Student: The target is a CoA-binding protein from a candidate division Zixibacteria bacterium.

Target sequence: MNTKELIEDFLQKKRIAFAGVSSSEKDFSRILMNDLVKRGYEIVPVNPNIDEIGGMKSYASVKEIEPPVEAVLIMTKPEAAVNILQDSIEANIPLVWLYRGAGKGSVSNEAIELAKEKDIRVIPGFCPYMFLPDSGLIHKIHGFFMKIAGSYPK

Starting minibinder: DLEKLVIIIKQMGESYAAIYGLEDSPEMKRFLAAVKKVEEYDGDDEEEYEKLVEEALAKFAELLLAVAQQ

The two are predicted to dock like this:
Amino acid sequence: MNTKELIEDFLQKKRIAFAGVSSSEKDFSRILMNDLVKRGYEIVPVNPNIDEIGGMKSYASVKEIEPPVEAVLIMTKPEAAVNILQDSIEANIPLVWLYRGAGKGSVSNEAIELAKEKDIRVIPGFCPYMFLPDSGLIHKIHGFFMKIAGSYPK
Amino acid sequence: DLEKLVIIIKQMGESYAAIYGLEDSPEMKRFLAAVKKVEEYDGDDEEEYEKLVEEALAKFAELLLAVAQQ
Repeated sequence: MNTKELIEDFLQKKRIAFAGVSSSEKDFSRILMNDLVKRGYEIVPVNPNIDEIGGMKSYASVKEIEPPVEAVLIMTKPEAAVNILQDSIEANIPLVWLYRGAGKGSVSNEAIELAKEKDIRVIPGFCPYMFLPDSGLIHKIHGFFMKIAGSYPK
Repeated sequence: DLEKLVIIIKQMGESYAAIYGLEDSPEMKRFLAAVKKVEEYDGDDEEEYEKLVEEALAKFAELLLAVAQQ
């Protein structure tokens, strides 16, 4: 499967672990988590330093989640992301998304090589908002494109 | 919520720029400058804040057009 097909498959899952979610409500990871919940995803937070995030139990590892998740979204530093990828392999989780914003995000050569070695499907970067349907954001961007196009005579 | 919108487009813009090799592009620099003005606004004039957000969205649209040309 190519990366686009893996992203589409990920977004069709229902029960997703979200690793590296911040305790701060204004952090991007919290905004994204809340949006996924609003879209009907069952989000399971994973952060070993926090017992509860947004009224939801937070797990120390994806291996502890019962019933198991179908996929993992990772938004940690690269070193922690490799460890979470290893835990995901041990938990037989078939699909992992390594988030990337500025810089490398959660992506590293080590994570990519581990995914190849263990034959686990990995989405190596990207931001979920680039692919989420009907975000309201896309509508606002489209409105700006139409406004800009209407401002200039041909 | 305009604050959340700007947080989201900043993250999307950074991801697009990284993927398509536009980190040093004029479009990315103008976008980040517009975002910075929103982030640093400490006034109480709602209309001024909304204008700063509109500028950031306009620069985001310009960045997305540059991405589409890659």

All structures and binding effects here come from computation, not measurement.

What does swapping the binder's lysine 4 to asparagine do?

Tutor: Predicted affinity is about the same. Asn4 keeps the lysine's contact with target Ile31 and adds a hydrogen bond to target Lys26, without evident benefit. The starting design remains our template.

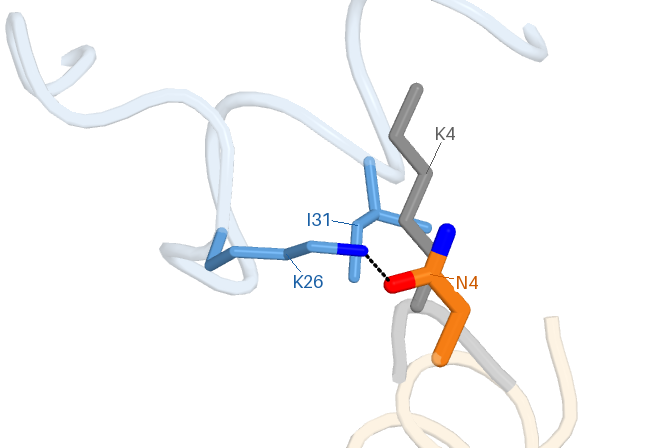
Lysine 4 to asparagine near target Lys26 and Ile31, with the old side chain gray, the new one orange and target residues blue. Only one of the repeated predictions is pictured each time, with dashes for its possible hydrogen bonds; the text goes by what most predictions agree on, which may be fewer bonds.

Student: And glutamate 3 to glutamine?

Tutor: Predicted affinity hardly moves, so Glu3 stays. It forms a salt bridge with target Lys26, which neutral glutamine cannot. That bridge may be dispensable, though the variant's pose is uncertain.

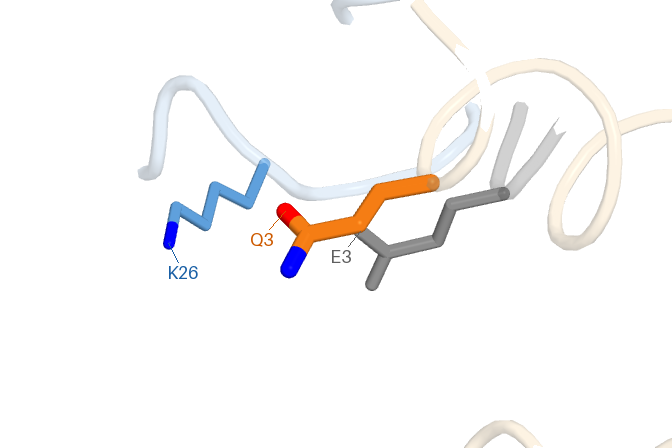
Glutamate 3 to glutamine, with target Lys26.

Student: What about glutamine 11 to histidine?

Tutor: This is predicted to stabilize the complex, and His11 enters the template. It gives up a hydrogen bond to target Tyr99 but still lies against Phe28, while binder Glu23 gains a hydrogen bond to the target's Gly103 backbone. Histidine's flat ring may suit an aromatic neighbor.

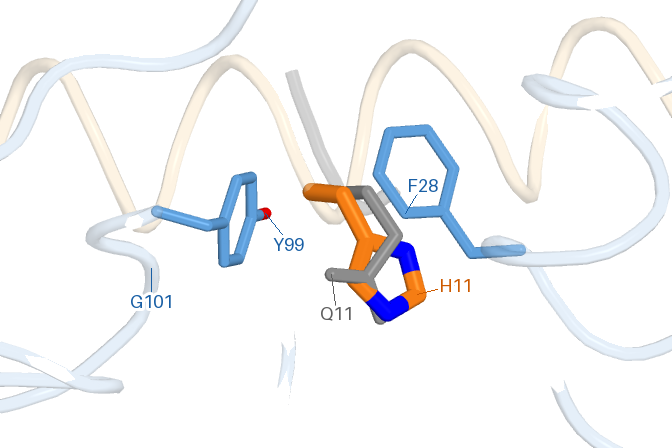
Glutamine 11 to histidine, with target Phe28, Tyr99 and Gly101.

Student: Isoleucine 8 to leucine?

Tutor: Predicted affinity is far lower. Ile8 nestles among target Ile31, Tyr129 and Leu137, whereas the leucine variant cannot be placed reliably. Leucine is similarly hydrophobic but branches differently, so shape probably matters here.

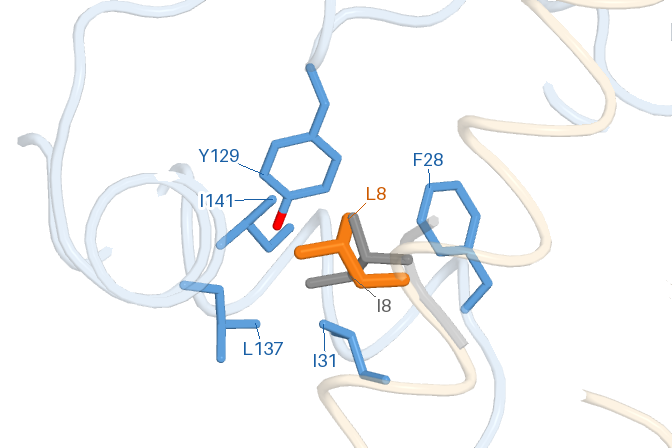
Isoleucine 8 to leucine, with target Phe28, Ile31, Tyr129, Leu137 and Ile141.

Student: How does lysine 4 to isoleucine fare?

Tutor: It leaves predicted affinity essentially unchanged, and Lys4 stays. Binder Glu23 and Ala61 lose contacts, but isoleucine touches target Ile31 just as lysine and asparagine do. This position seems tolerant.

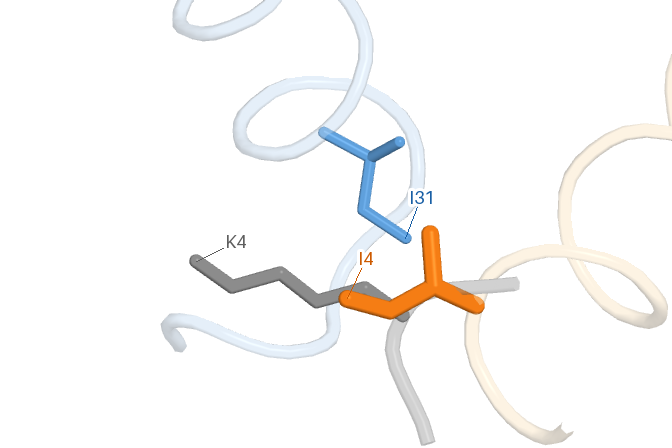
Lysine 4 to isoleucine, with target Ile31.

Student: Glutamate 50 to glutamine?

Tutor: No real change in stability is predicted, so the template stands. Glu50 only grazes target Phe144, and Gln50 has no lasting contact. Nearby gains and losses along the binder's third helix may cancel.

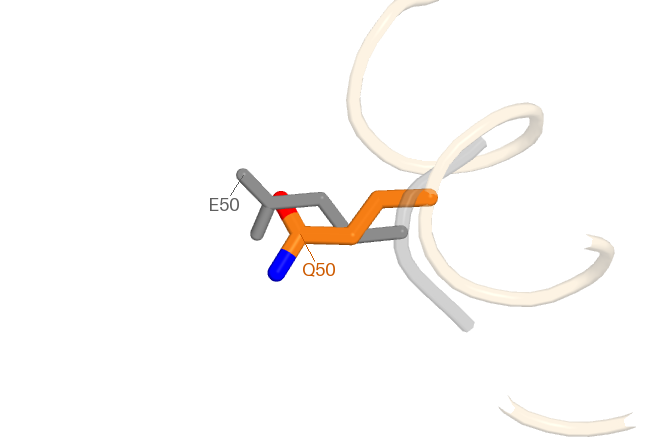
Glutamate 50 to glutamine, with no target residue near enough to draw.

Student: What about leucine 5 to glutamate together with glutamate 40 to aspartate?

Tutor: Predicted affinity is higher, and both join the template. Leu5 touches target Leu137, but the pose shifts and Glu5 meets Ile138 instead. Binder Ile8 and Ile9 also reach Ile138, and Met12 reaches target His142, while Glu54 and Leu57 leave target Phe144.

Burying nonpolar Ile138 may explain the gain. Neither residue at position 40 holds a target contact, but the swaps come together, so neither earns sole credit.

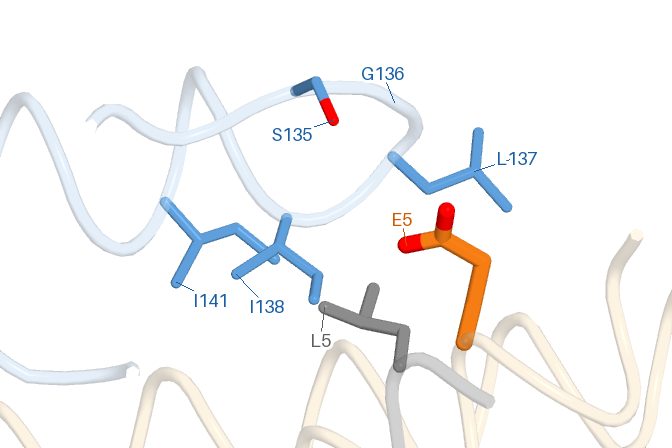
Leucine 5 to glutamate, with target Ser135, Gly136, Leu137, Ile138 and Ile141.

Student: Alanine 61 to glutamine?

Tutor: The swap is predicted to stabilize the complex and is carried forward. Alanine scarcely reaches target Ile141, while the longer glutamine rests against it, plausibly filling a gap. Binder Glu5 also gains contact with target Leu137, including a hydrogen bond to its backbone.

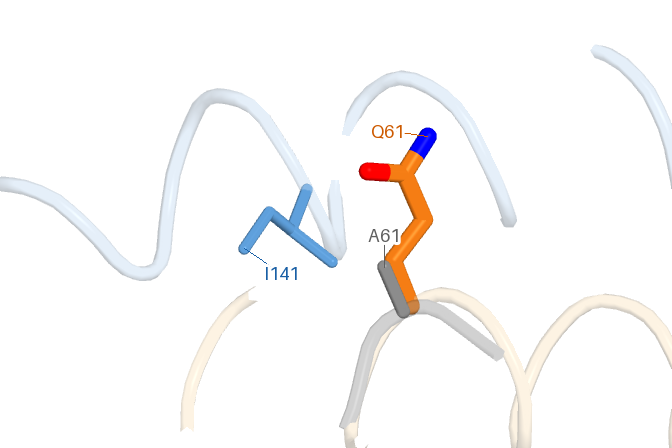
Alanine 61 to glutamine, with target Ile141.

Student: And leucine 64 to phenylalanine?

Tutor: Predicted affinity falls sharply. Leu64 fits against target His142 and Phe145, whereas the ring leaves His142 and spreads over Ile141, Phe144, Phe145 and Ile148. Binder Tyr16 loses its hydrogen bond to His142, and Val67 loses Phe145. The extra bulk seems to cost its neighbors their fit.

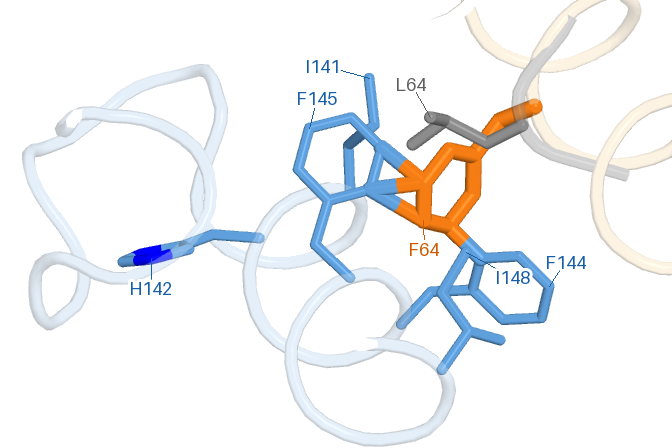
Leucine 64 to phenylalanine, with target Ile141, His142, Phe144, Phe145 and Ile148.

Student: What happens with glutamate 5 to aspartate?

Tutor: It is predicted to destabilize the complex strongly. Asp5 forms a salt bridge with target Lys140 but loses Ile138 and the bond to Leu137's backbone. The pose shifts, taking binder Ile8 and Ile9 off Ile138 and Met12 off target His142. The shorter acid may favor a less well packed arrangement.

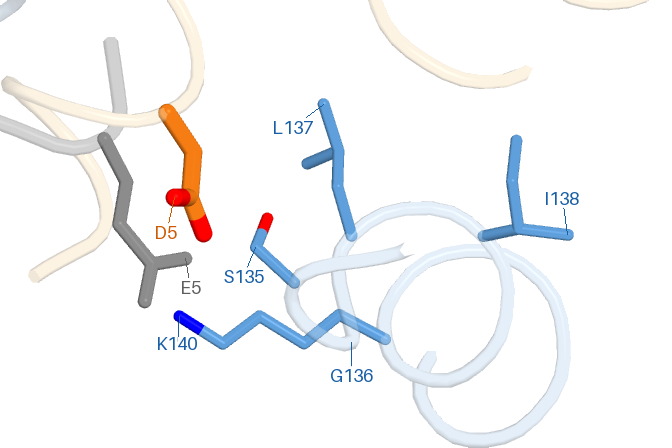
Glutamate 5 to aspartate, with target Ser135, Gly136, Leu137, Ile138 and Lys140.

Student: Phenylalanine 60 to lysine?

Tutor: Predicted affinity is much lower. Phe60 covers target Ile141, while lysine merely brushes Ile138, which binder Ile8 and Ile9 lose. A flexible, charged chain is probably a poor cover for this greasy surface.

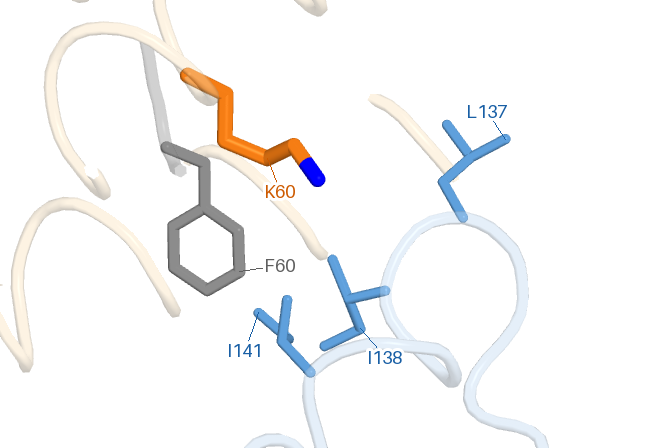
Phenylalanine 60 to lysine, with target Leu137, Ile138 and Ile141.

Student: How about valine 67 to alanine?

Tutor: A large destabilization is predicted. Valine leans on target Phe145, but alanine appears too short to keep any contact. Binder Tyr16 and Tyr20 also lose their packing against target His142 and Tyr152, respectively, suggesting that Val67 steadies the wider patch.

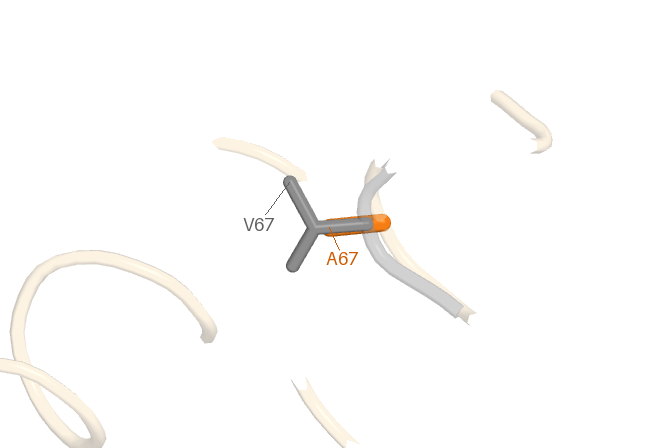
Valine 67 to alanine, with the old binder overlaid on the new pose and no target residue near enough to draw.

Student: Leucine 64 to proline?

Tutor: Predicted affinity drops steeply. Leucine's contacts with target His142 and Phe145 give way to a faint touch on Lys147. The pose shifts, with binder Ile8 and Ile9 leaving target Ile138 and Glu5 pairing with target Lys140. Proline lacks a backbone amide hydrogen and may distort the helix.

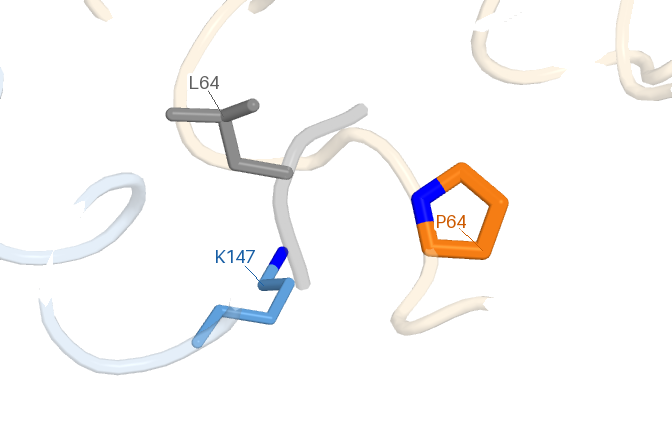
Leucine 64 to proline, with target Lys147 and the old binder overlaid on the new pose.

Student: And leucine 57 to lysine?

Tutor: Here predicted affinity is lower. Leu57 sits against target Leu137 and Ile141, whereas lysine only skims Leu137 and Ile138, and binder Glu5 loses hold of Leu137. These nonpolar target residues likely prefer a compact, uncharged partner.

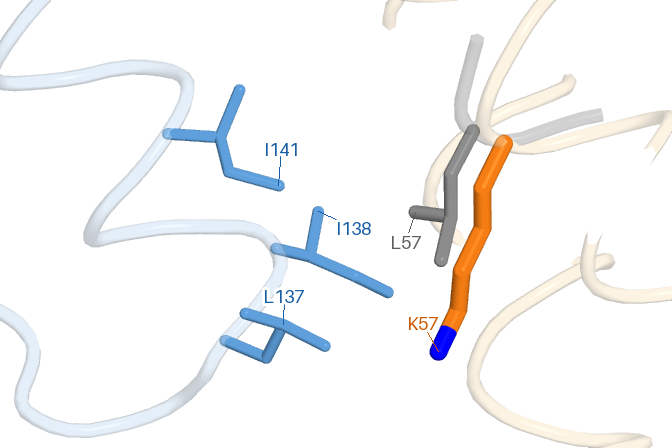
Leucine 57 to lysine, with target Leu137, Ile138 and Ile141.

Student: What does isoleucine 7 to tryptophan do?

Tutor: It is predicted to destabilize the complex severely. Tryptophan keeps target Phe28 and Ile31 and adds Lys26, but binder Glu3 loses its salt bridge and Ile8 loses Ile31. Binder Lys4 also approaches the like-charged target Lys38. The large ring probably crowds this end of the helix.

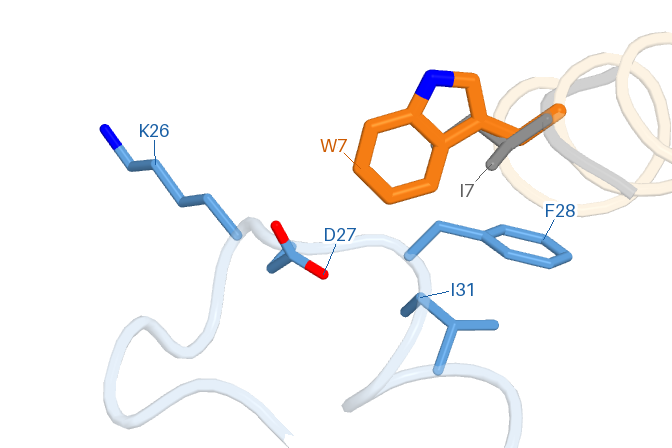
Isoleucine 7 to tryptophan, with target Lys26, Asp27, Phe28 and Ile31.

Student: Leucine 57 to phenylalanine, along with phenylalanine 60 to leucine?

Tutor: Together they give far lower predicted affinity. Phe57 keeps target Leu137 but trades Ile141 for Lys140, while Leu60 still touches Ile141. The pose shifts, moving binder Ile8 and Ile9 from target Ile138 to Leu137. The composition is unchanged, so placement seems to matter, though neither swap can be blamed alone.

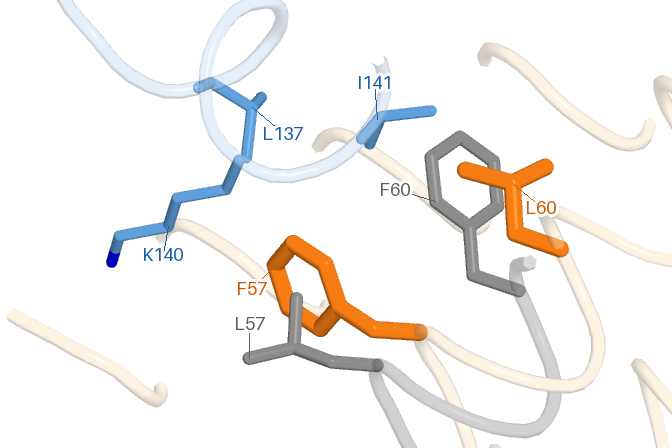
Leucine 57 to phenylalanine and phenylalanine 60 to leucine, with target Leu137, Lys140 and Ile141.

Student: Isoleucine 19 to glutamate?

Tutor: Predicted affinity rises, and Glu19 goes into the template. Isoleucine touches target Phe126 and Met130. Glutamate gives up Met130 but keeps Phe126, hydrogen-bonds to its backbone and forms a salt bridge with target Arg100. The acid seems to satisfy polar partners that isoleucine cannot. Binder Glu5 loses its bond to target Leu137, so that bond looks optional.

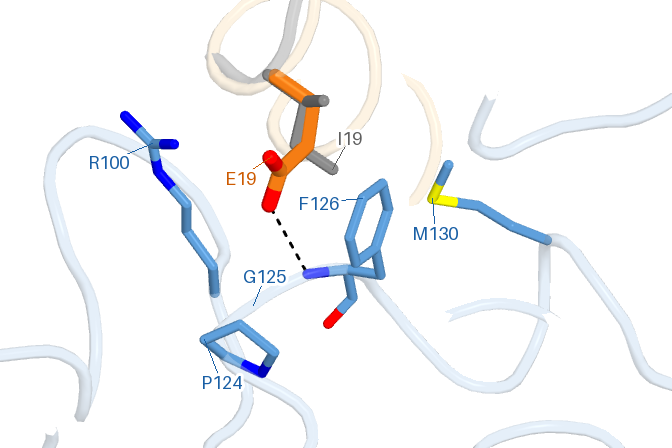
Isoleucine 19 to glutamate, with target Arg100, Pro124, Gly125, Phe126 and Met130.

Student: And glutamate 19 to aspartate?

Tutor: This is predicted to destabilize the complex greatly, so Glu19 stays. Aspartate retains the salt bridge to target Arg100 and touches Phe126, but misses its backbone. Binder Glu23 also loses target Gly103, and Val67 loses target Tyr152. Charge alone seems insufficient without glutamate's reach.

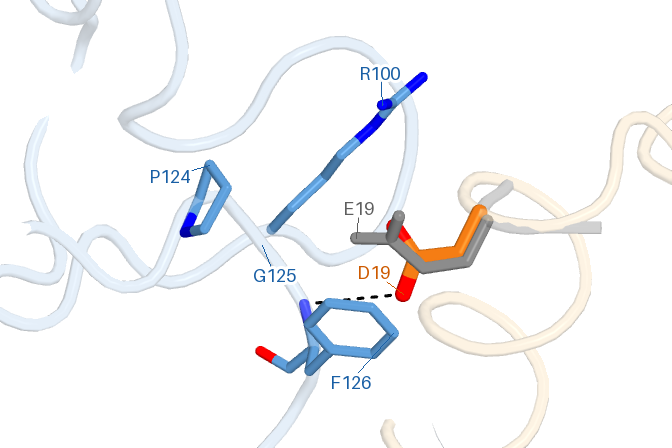
Glutamate 19 to aspartate, with target Arg100, Pro124, Gly125 and Phe126.

Student: Which design comes out best?

Tutor: The template carrying Glu5, His11, Glu19, Asp40 and Gln61. Its predicted affinity is far higher than the starting design's, and its interface is modelled with confidence.

Final design: DLEKEVIIIKHMGESYAAEYGLEDSPEMKRFLAAVKKVEDYDGDDEEEYEKLVEEALAKFQELLLAVAQQ

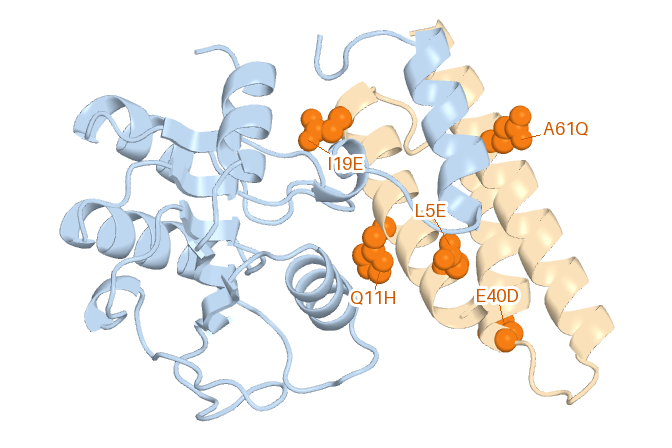
The final complex, with the target pale blue, the binder pale orange and side chains that differ from the start as orange spheres.

Student: So what does this target want from a binder?

Tutor: The predictions favor closely fitted nonpolar side chains on two binder helices. On the first, Ile7 and Ile8 cover target Ile31, and Ile8, Ile9 and Met12 gather around target Ile138. On the third, Leu57 and Phe60 meet target Ile141, while Leu64 and Val67 meet target Phe145.

They also favor polar residues of suitable shape and reach: histidine at 11 against target Phe28, glutamine at 61 against Ile141, glutamate over aspartate at 5 beside Ile138, and glutamate at 19 linking Arg100 with Phe126's backbone. Binder positions 3, 4 and 50 look more forgiving.

They disfavor large rings at 7 or 64, leucine at 8, lysine at 57 or 60, exchanging those two residues, proline at 64 and alanine at 67. A new salt bridge to target Lys140 is not predicted to make up for lost packing around Ile138.